# Tuning a nanobody against a DUF2703 protein

The target is a DUF2703 domain-containing protein from a Deltaproteobacteria bacterium: MRKILVEYLRLEKEGNTCSRCASSEDVVKRVVREFSEENPGVEIELKEIPLDEKRIGESNTLRINGKDIKEILKTGEEIKTLCVSGCDMIGGTMYCNSFVYKGKVVDSLPEEMLREALRLVIDKA

The starting nanobody, numbered sequentially along its chain: QVQLQESGGGSVQPGGSLTLSCAASGYDFIILKMGWFRQAPGKENEGVAAINIEDGRTTYADSVKGRFTISRDNAKDTVYLRMNSLKPEDTAIYYCASHAYRPRTGRYPWYWGQGTQVTVSS

Structure prediction before any mutation:
């Protein structure tokens, strides 16, 4: 039995998060459930880690077994973009992580990106 | 925390029928999918039939379509595999399996029954 830990980090204030993080978290929950269903030899644990305002720069981060998804896919780029809904939540300027996938910068985690990373982790084990 | 109890296995002649049952019990889990896998001697474990608990959708291995039917009794957390027109190649240990979610820990485990032998021979 192989165990995989998926960690998703996002800003949380008063029970809410920004729109891109909410979208990413929905993708993470769905893909983790589906991937686990498709791979009975693997048990996936999903940890949704709330961040306070002091850790805003880590918002919208996905790790698999302790490695950032960018490192797993060897994209090598950390890109932060203005998070409008996050700015509204904290009453200030907020930049949080974006993803780079197939040459495009996207704010929310693409489902295909997470599936590819999970497959790579399983295949290299 | 989750126990799957199988019953209904046995020996039959080719063309015969059997019905397997699997009852789920335990706590601190939400069952997402229940089904049956089988393992014949010297072969890999293969999925036979499954039912998605949320929407009732069923799936079957091509080798059993039209002969096997999976069904569910929600009142008893029990699934059944009705096996008709059995062939010698259906001989295997049949395992009940469940894909579940544990909200307190965030885990998506698979639980497995102990297995029940089905033998189809003259």
């Amino acid at each position: 039995m192989r165990k995989i830990l998926v960690e998703y980090l996002r800003l949380e204030k008063e029970g809410n998060t920004c729109s891109r993080c909410a979208s990413s978290e929905d993708v993470v929950k769905r893909v983790v459930r589906e991937f686990s269903e498709e791979n009975p030899g693997v048990e996936i644990e999903l940890k949704e880690i709330p961040l306070d305002e002091k850790r805003i720069g880590e918002s919208n981060t996905l790790r698999i077994n302790g490695k950032d998804i960018k490192e797993i896919l060897k994209t090598g780029e950390e890109i932060k973009t203005l998070c409008v809904s996050g700015c509204d939540m904290i009453g200030g300027t907020m930049y949080c992580n974006s993803f780079v996938y197939k040459g495009k910068v996207v704010d929310s985690l693409p489902e295909e990106m997470l599936r590819e990373a999970l497959r790579l982790v399983i295949d290299k084990a | 925390q989750v126990q799957l109890q199988e019953s209904g296995g046995g020996s039959v002649q080719p063309g015969g029928s059997l019905t397997l049952s699997c009852a789920a019990s335990g706590y601190d889990f939400i069952i997402l999918k229940m089904g049956w896998f089988r393992q014949a001697p010297g072969k890999e474990n293969e999925g036979v039939a499954a039912i998605n608990i949320e929407d009732g959708r069923t799936t079957y291995a091509d080798s059993v379509k039209g002969r096997f039917t999976i069904s569910r009794d929600n009142a008893k957390d029990t699934v059944y595999l009705r096996m008709n027109s059995l062939k010698p190649e259906d001989t295997a240990i049949y395992y009940c399996a469940s894909h579940a979610y544990r909200p307190r820990t965030g885990r998506y485990p698979w639980y497995w029954g102990q297995g029940t032998q089905v033998t189809v021979s003259s």

The structures and binding effects described here, however plausible, are computed predictions rather than measurements.

## Along the target's helix

The first trial swaps the binder's leucine 32 to serine in CDR1, and tyrosine 108 to arginine and proline 109 to histidine in CDR3. Leu32 rests on the target's Arg33, Tyr108 on its helix at Val32, Arg33 and Ser36, and Pro109 on its Glu43. Judged against the starting design, our first reference, the swaps confer greatly diminished predicted binding. No reliable pose emerges, perhaps because the helix loses its nonpolar partners.

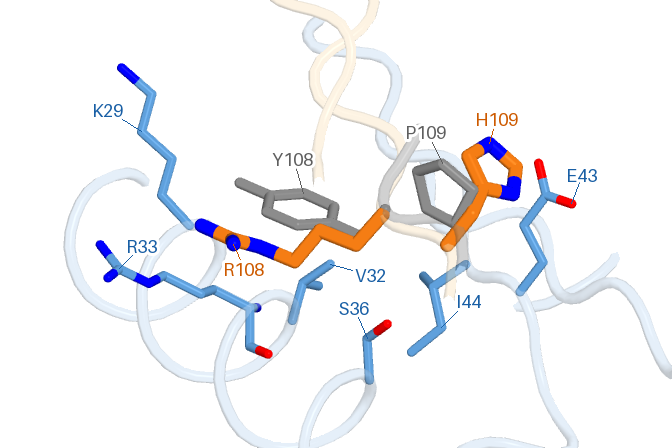
Tyrosine 108 to arginine and proline 109 to histidine, overlaid on the reference pose, with old side chains gray, new ones orange and target residues, including Arg33 and Glu43, blue. In every panel, a dashed line is a polar contact in that particular model; the text counts only contacts that most of the models share.

Next come leucine 32 to tyrosine and, in CDR2, glutamate 54 to valine. Both old residues meet the target's Arg33, the glutamate through a salt bridge. Carrying these swaps, the binder is severely impaired in modelled binding. It cannot be placed with confidence, and either the lost charge or the added bulk could be responsible.

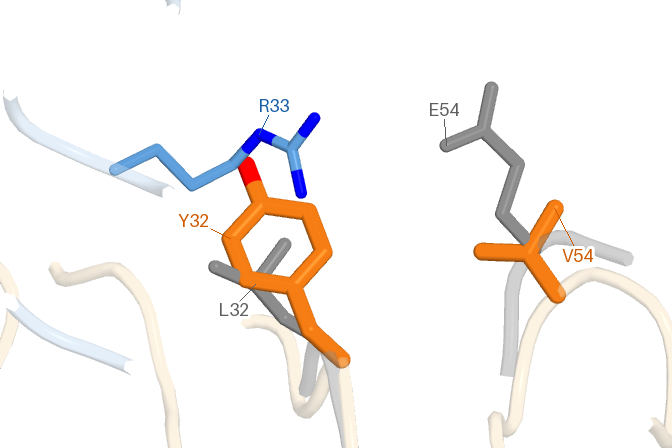
Leucine 32 to tyrosine and glutamate 54 to valine, beside the target's Arg33.

The third trial swaps asparagine 52 to lysine in CDR2 and histidine 99 to leucine in CDR3. Asn52 has no lasting contact, while His99 touches the target's Arg33 and hydrogen-bonds to its Ser36 and Glu37 backbone. With these swaps introduced, predicted affinity rises, and this design becomes the reference. Lys52 takes over a salt bridge to the target's Glu37 from the binder's Lys33, which now bonds to that residue's backbone. Leu99 keeps some packing without the hydrogen bonds, and the binder's Trp112 reaches the target's Pro40. A second positive charge near Glu37 may explain the gain.

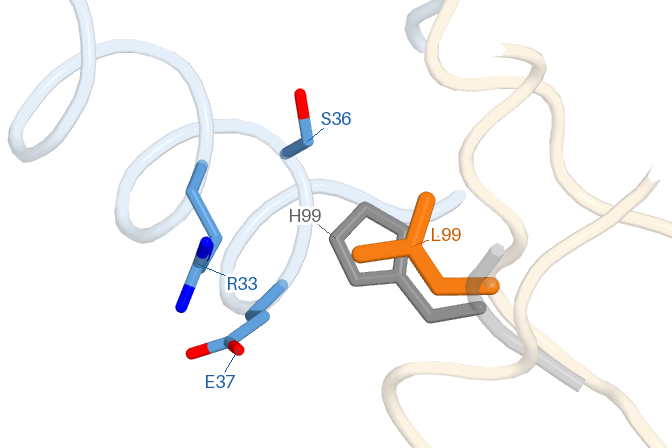
Histidine 99 to leucine, with the target's Arg33, Ser36 and Glu37.

## Between helix and strand

Leucine 32 to isoleucine, glutamate 54 to aspartate and tyrosine 108 to lysine alter three residues that touch the target's Arg33. It seems that these swaps, placed in the reference, are highly unfavorable to predicted binding. The binder shifts to another pose, where none of the new residues holds a contact. Lysine may be a poor substitute for a flat ring beside a positively charged arginine.

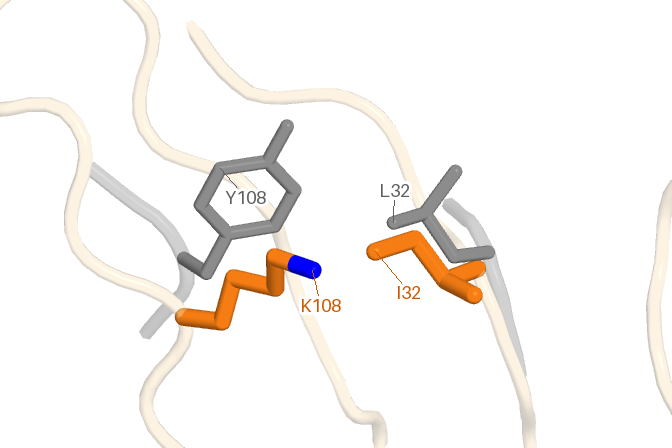
Tyrosine 108 to lysine and leucine 32 to isoleucine, with the reference binder overlaid on the variant's pose.

The next trial swaps phenylalanine 29 to aspartate in CDR1 and glycine 106 to asparagine in CDR3. Phe29 has no regular partner, while Gly106 pairs backbone to backbone with Leu46 on the target's strand. If these swaps are made, the binder is expected to bind worse, so the reference stays. Asn106 keeps the pairing and adds packing and a hydrogen bond at Leu46, but the binder's Lys33 stops resting on the target's Glu37. The contacts do not clearly explain the decline.

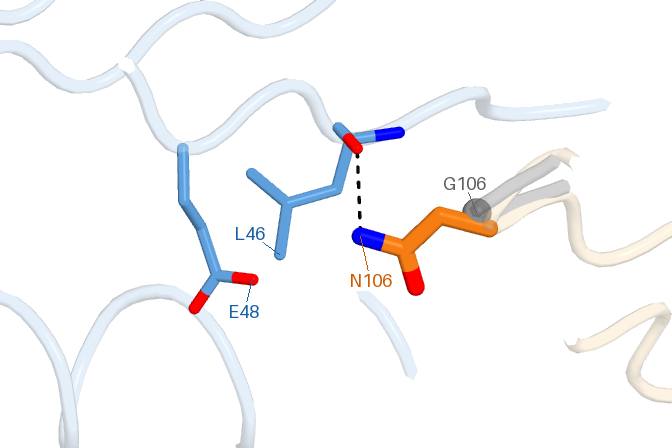
Glycine 106 to asparagine, near the target's Leu46 and Glu48.

Now come lysine 33 to arginine, threonine 105 to serine and tyrosine 108 to glutamine. Lys33, in CDR1, holds the target's Glu37, Thr105 grazes its Glu45, and Tyr108 covers its helix. At a glance, the set seems to hurt predicted binding badly. No convincing complex forms. Two swaps are conservative, making the lost ring a natural suspect.

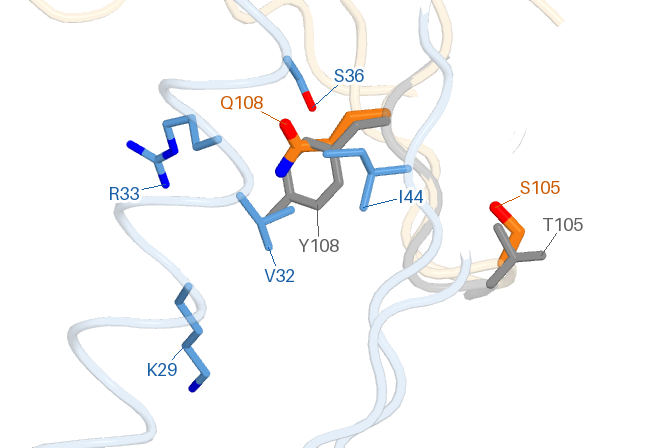
Tyrosine 108 to glutamine and threonine 105 to serine, overlaid on the reference pose with the target's Val32, Arg33 and Ser36.

Another trial swaps lysine 33 to glutamate, lysine 52 to tyrosine and tyrosine 108 to tryptophan. Both lysines engage the target's Glu37, and Tyr108 lies along the same helix. Against the reference, this confers much weaker predicted binding, with no dependable pose. Glutamate probably repels Glu37, and tryptophan may be too large for its spot.

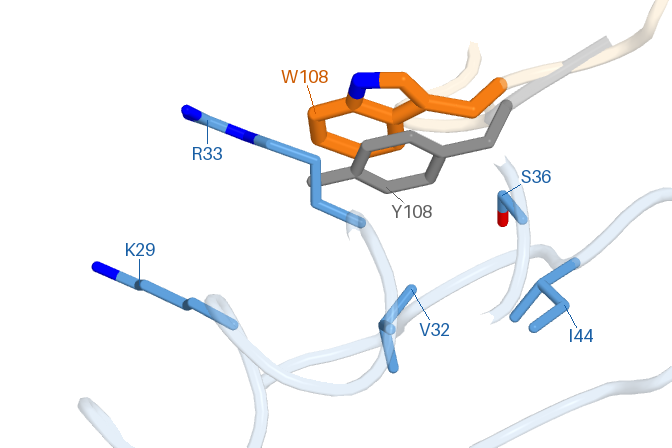
Tyrosine 108 to tryptophan, overlaid on the reference pose near the target's Val32, Arg33 and Ile44.

Leucine 99 to histidine, glycine 106 to methionine and tyrosine 108 to aspartate follow. Leu99 and Tyr108 lean on the target's helix, and Gly106 pairs with its Leu46. Carrying these swaps, the binder falls far below the reference in computed binding. Its placement is uncertain, plausibly because a short, charged aspartate cannot cover the surface that tyrosine does.

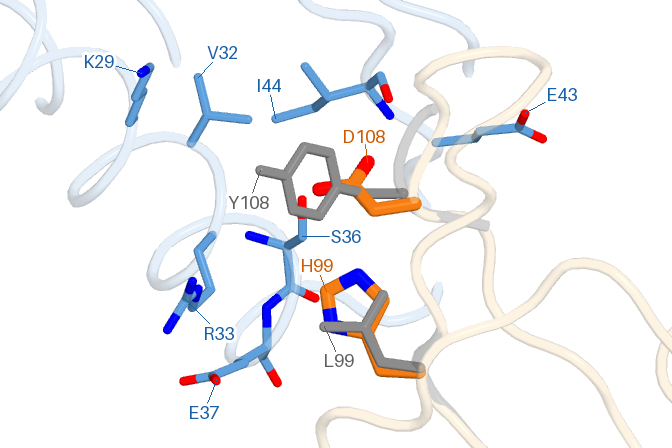
Tyrosine 108 to aspartate and leucine 99 to histidine, overlaid on the reference pose near the target's Arg33, Ser36 and Glu37.

## From the target's Glu37 to Glu43

This trial combines leucine 99 to histidine, proline 109 to arginine and tryptophan 110 to tyrosine. Leu99 and Trp110 touch the target's Ser36 and Glu37, Trp110 also meets its Pro40, and Pro109 rests on its Glu43. With these swaps introduced, modelled affinity rises, giving a new reference. His99 recovers its hydrogen bonds, Arg109 forms a salt bridge with Glu43, and Tyr110 bonds to the Glu37 backbone. The binder's Lys33 regains its salt bridge, while its Arg107 loses one to the target's Glu45. Better polar pairing probably helps, though no single swap can take the credit.

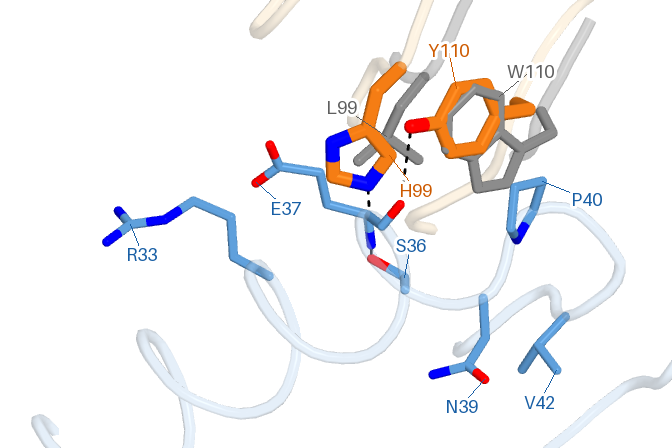
Tryptophan 110 to tyrosine and leucine 99 to histidine, with the target's Ser36, Glu37 and Pro40.

Next are arginine 107 to phenylalanine, tyrosine 108 to histidine and arginine 109 to glutamate. Both arginines form salt bridges with the target's Glu43, and Tyr108 pairs with its Ile44 backbone while covering the helix. Placed in the reference, these swaps appear strongly unfavorable to predicted binding. No clear pose remains, likely in part because an acid now faces an acidic strand.

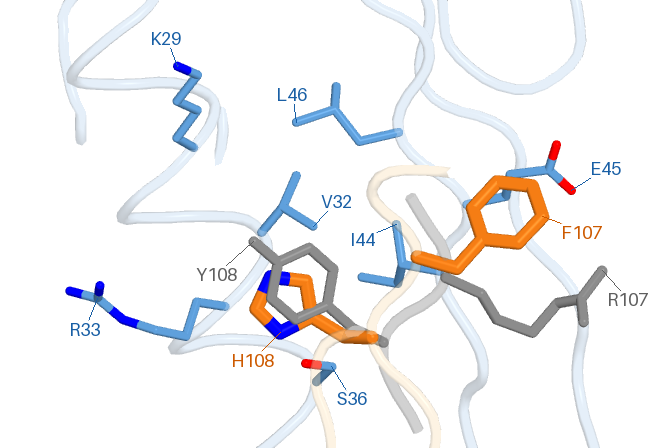
Tyrosine 108 to histidine and arginine 107 to phenylalanine, overlaid on the reference pose near the target's Arg33, Ile44 and Glu45.

Histidine 99 to asparagine and tyrosine 110 to alanine change two residues that hydrogen-bond to the target's Glu37 backbone. If both swaps are made, the binder is predicted to bind far worse. It finds no settled position, suggesting that the smaller side chains leave the helix end and the target's Pro40 poorly covered.

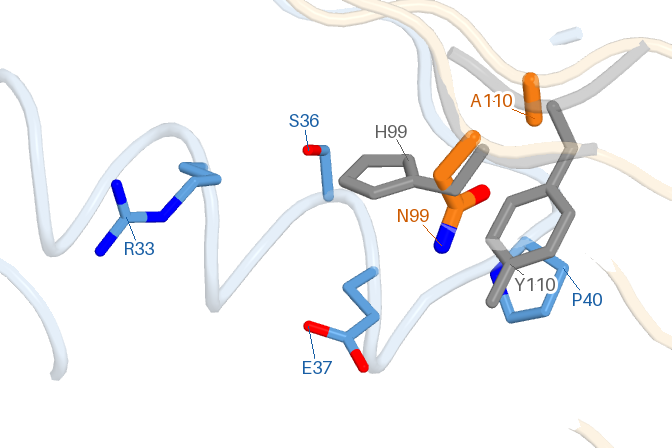
Histidine 99 to asparagine and tyrosine 110 to alanine, overlaid on the reference pose near the target's Glu37 and Pro40.

## The strand edge and its neighboring helix

The next trial swaps phenylalanine 29 to aspartate, threonine 105 to tyrosine and glycine 106 to asparagine. Phe29 still lacks a partner, Thr105 brushes the target's Glu45 and Leu46, and Gly106 pairs with that leucine. On a quick look, the trio seems to help predicted binding, and it becomes the reference. Asn106 again adds packing and a hydrogen bond, Asp29 holds no contact, and Tyr105 only skims the strand. The binder's Arg107 trades its salt bridge with the target's Glu43 for packing against Glu45. The other two swaps fare worse in their earlier trial, so Tyr105 or the changed reference presumably matters, but the contacts do not show how.

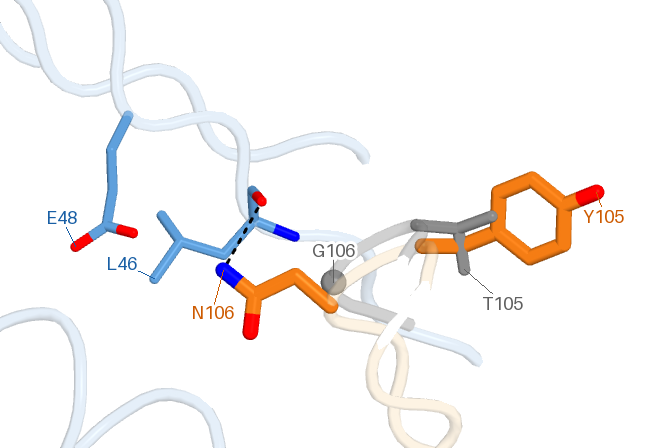
Glycine 106 to asparagine and threonine 105 to tyrosine, near the target's Leu46 and Glu48.

Then come histidine 99 to leucine, asparagine 106 to proline and tyrosine 108 to phenylalanine. His99 and Tyr108 sit against the target's helix, and Asn106 bonds to its Leu46. Judged against the reference, the swaps confer sharply diminished predicted binding, without a trustworthy pose. Proline lacks a backbone amide hydrogen and may break the strand pairing, so phenylalanine need not be at fault.

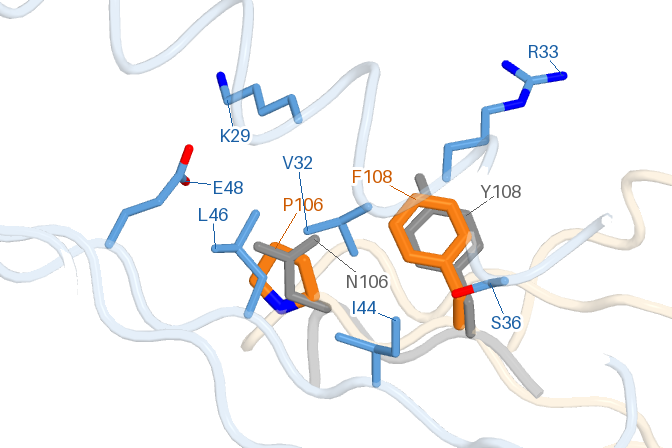
Tyrosine 108 to phenylalanine and asparagine 106 to proline, with the target's Arg33, Ile44 and Leu46.

Another trial swaps asparagine 106 to methionine, arginine 107 to asparagine and tyrosine 110 to phenylalanine. Asn106 holds the target's Leu46, Arg107 lies on its Glu43 and Glu45, and Tyr110 meets its Glu37 and Pro40. Carrying these swaps, the binder is heavily impaired in predicted binding. Met106 keeps the backbone pairing, Asn107 bonds to Glu43, and Phe110 still packs. However, the side-chain hydrogen bonds at 106 and 110 vanish, as does the salt bridge from the binder's Lys52. Together these losses may outweigh a new bridge from its Arg102 to Glu43.

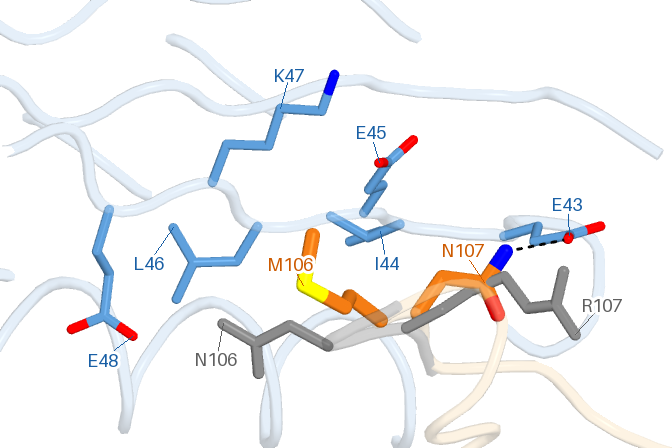
Asparagine 106 to methionine and arginine 107 to asparagine, along the target's Glu43 to Glu48.

Lysine 33 to tyrosine and histidine 99 to asparagine replace a salt bridge partner and a hydrogen bond partner of the target's Glu37. With these swaps introduced, computed affinity falls steeply. The binder has no well-defined placement, possibly because its hold on the helix end loosens.

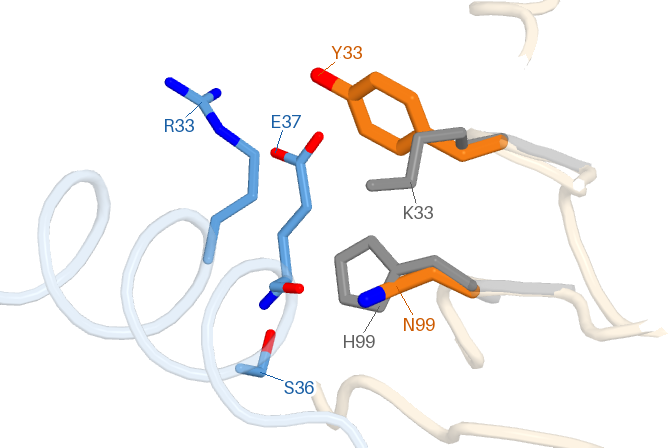
Histidine 99 to asparagine and lysine 33 to tyrosine, overlaid on the reference pose near the target's Ser36 and Glu37.

## The whole interface

The best design, predicted to bind far better than the start, carries forward Asp29, Lys52, Tyr105, Asn106, Arg109 and Tyr110: QVQLQESGGGSVQPGGSLTLSCAASGYDDIILKMGWFRQAPGKENEGVAAIKIEDGRTTYADSVKGRFTISRDNAKDTVYLRMNSLKPEDTAIYYCASHAYRPRYNRYRYYWGQGTQVTVSS

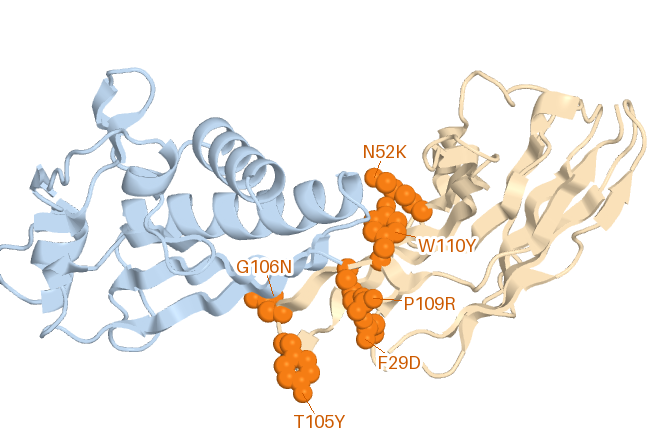
The final complex, with the target pale blue, the binder pale orange and side chains that differ from the start as orange spheres.

The predictions favor positive charge facing the target's acids: the binder's Lys33 and Lys52 at Glu37, and its Arg107 and Arg109 along Glu43 and Glu45. They also favor tyrosine at binder position 108 against the helix, and a hydrogen-bonding aromatic at 110 beside the target's Glu37 and Pro40. Histidine suits position 99, though leucine can serve. The backbones of 106 and 108 pair with the target's Leu46 and Ile44, with glycine or asparagine workable at 106.

The predictions argue against acids at binder positions 33 and 109, proline at 106, and small side chains at 99 and 110. Every trial that replaces Tyr108 fares far worse, so it is best left alone, although other swaps accompany it each time.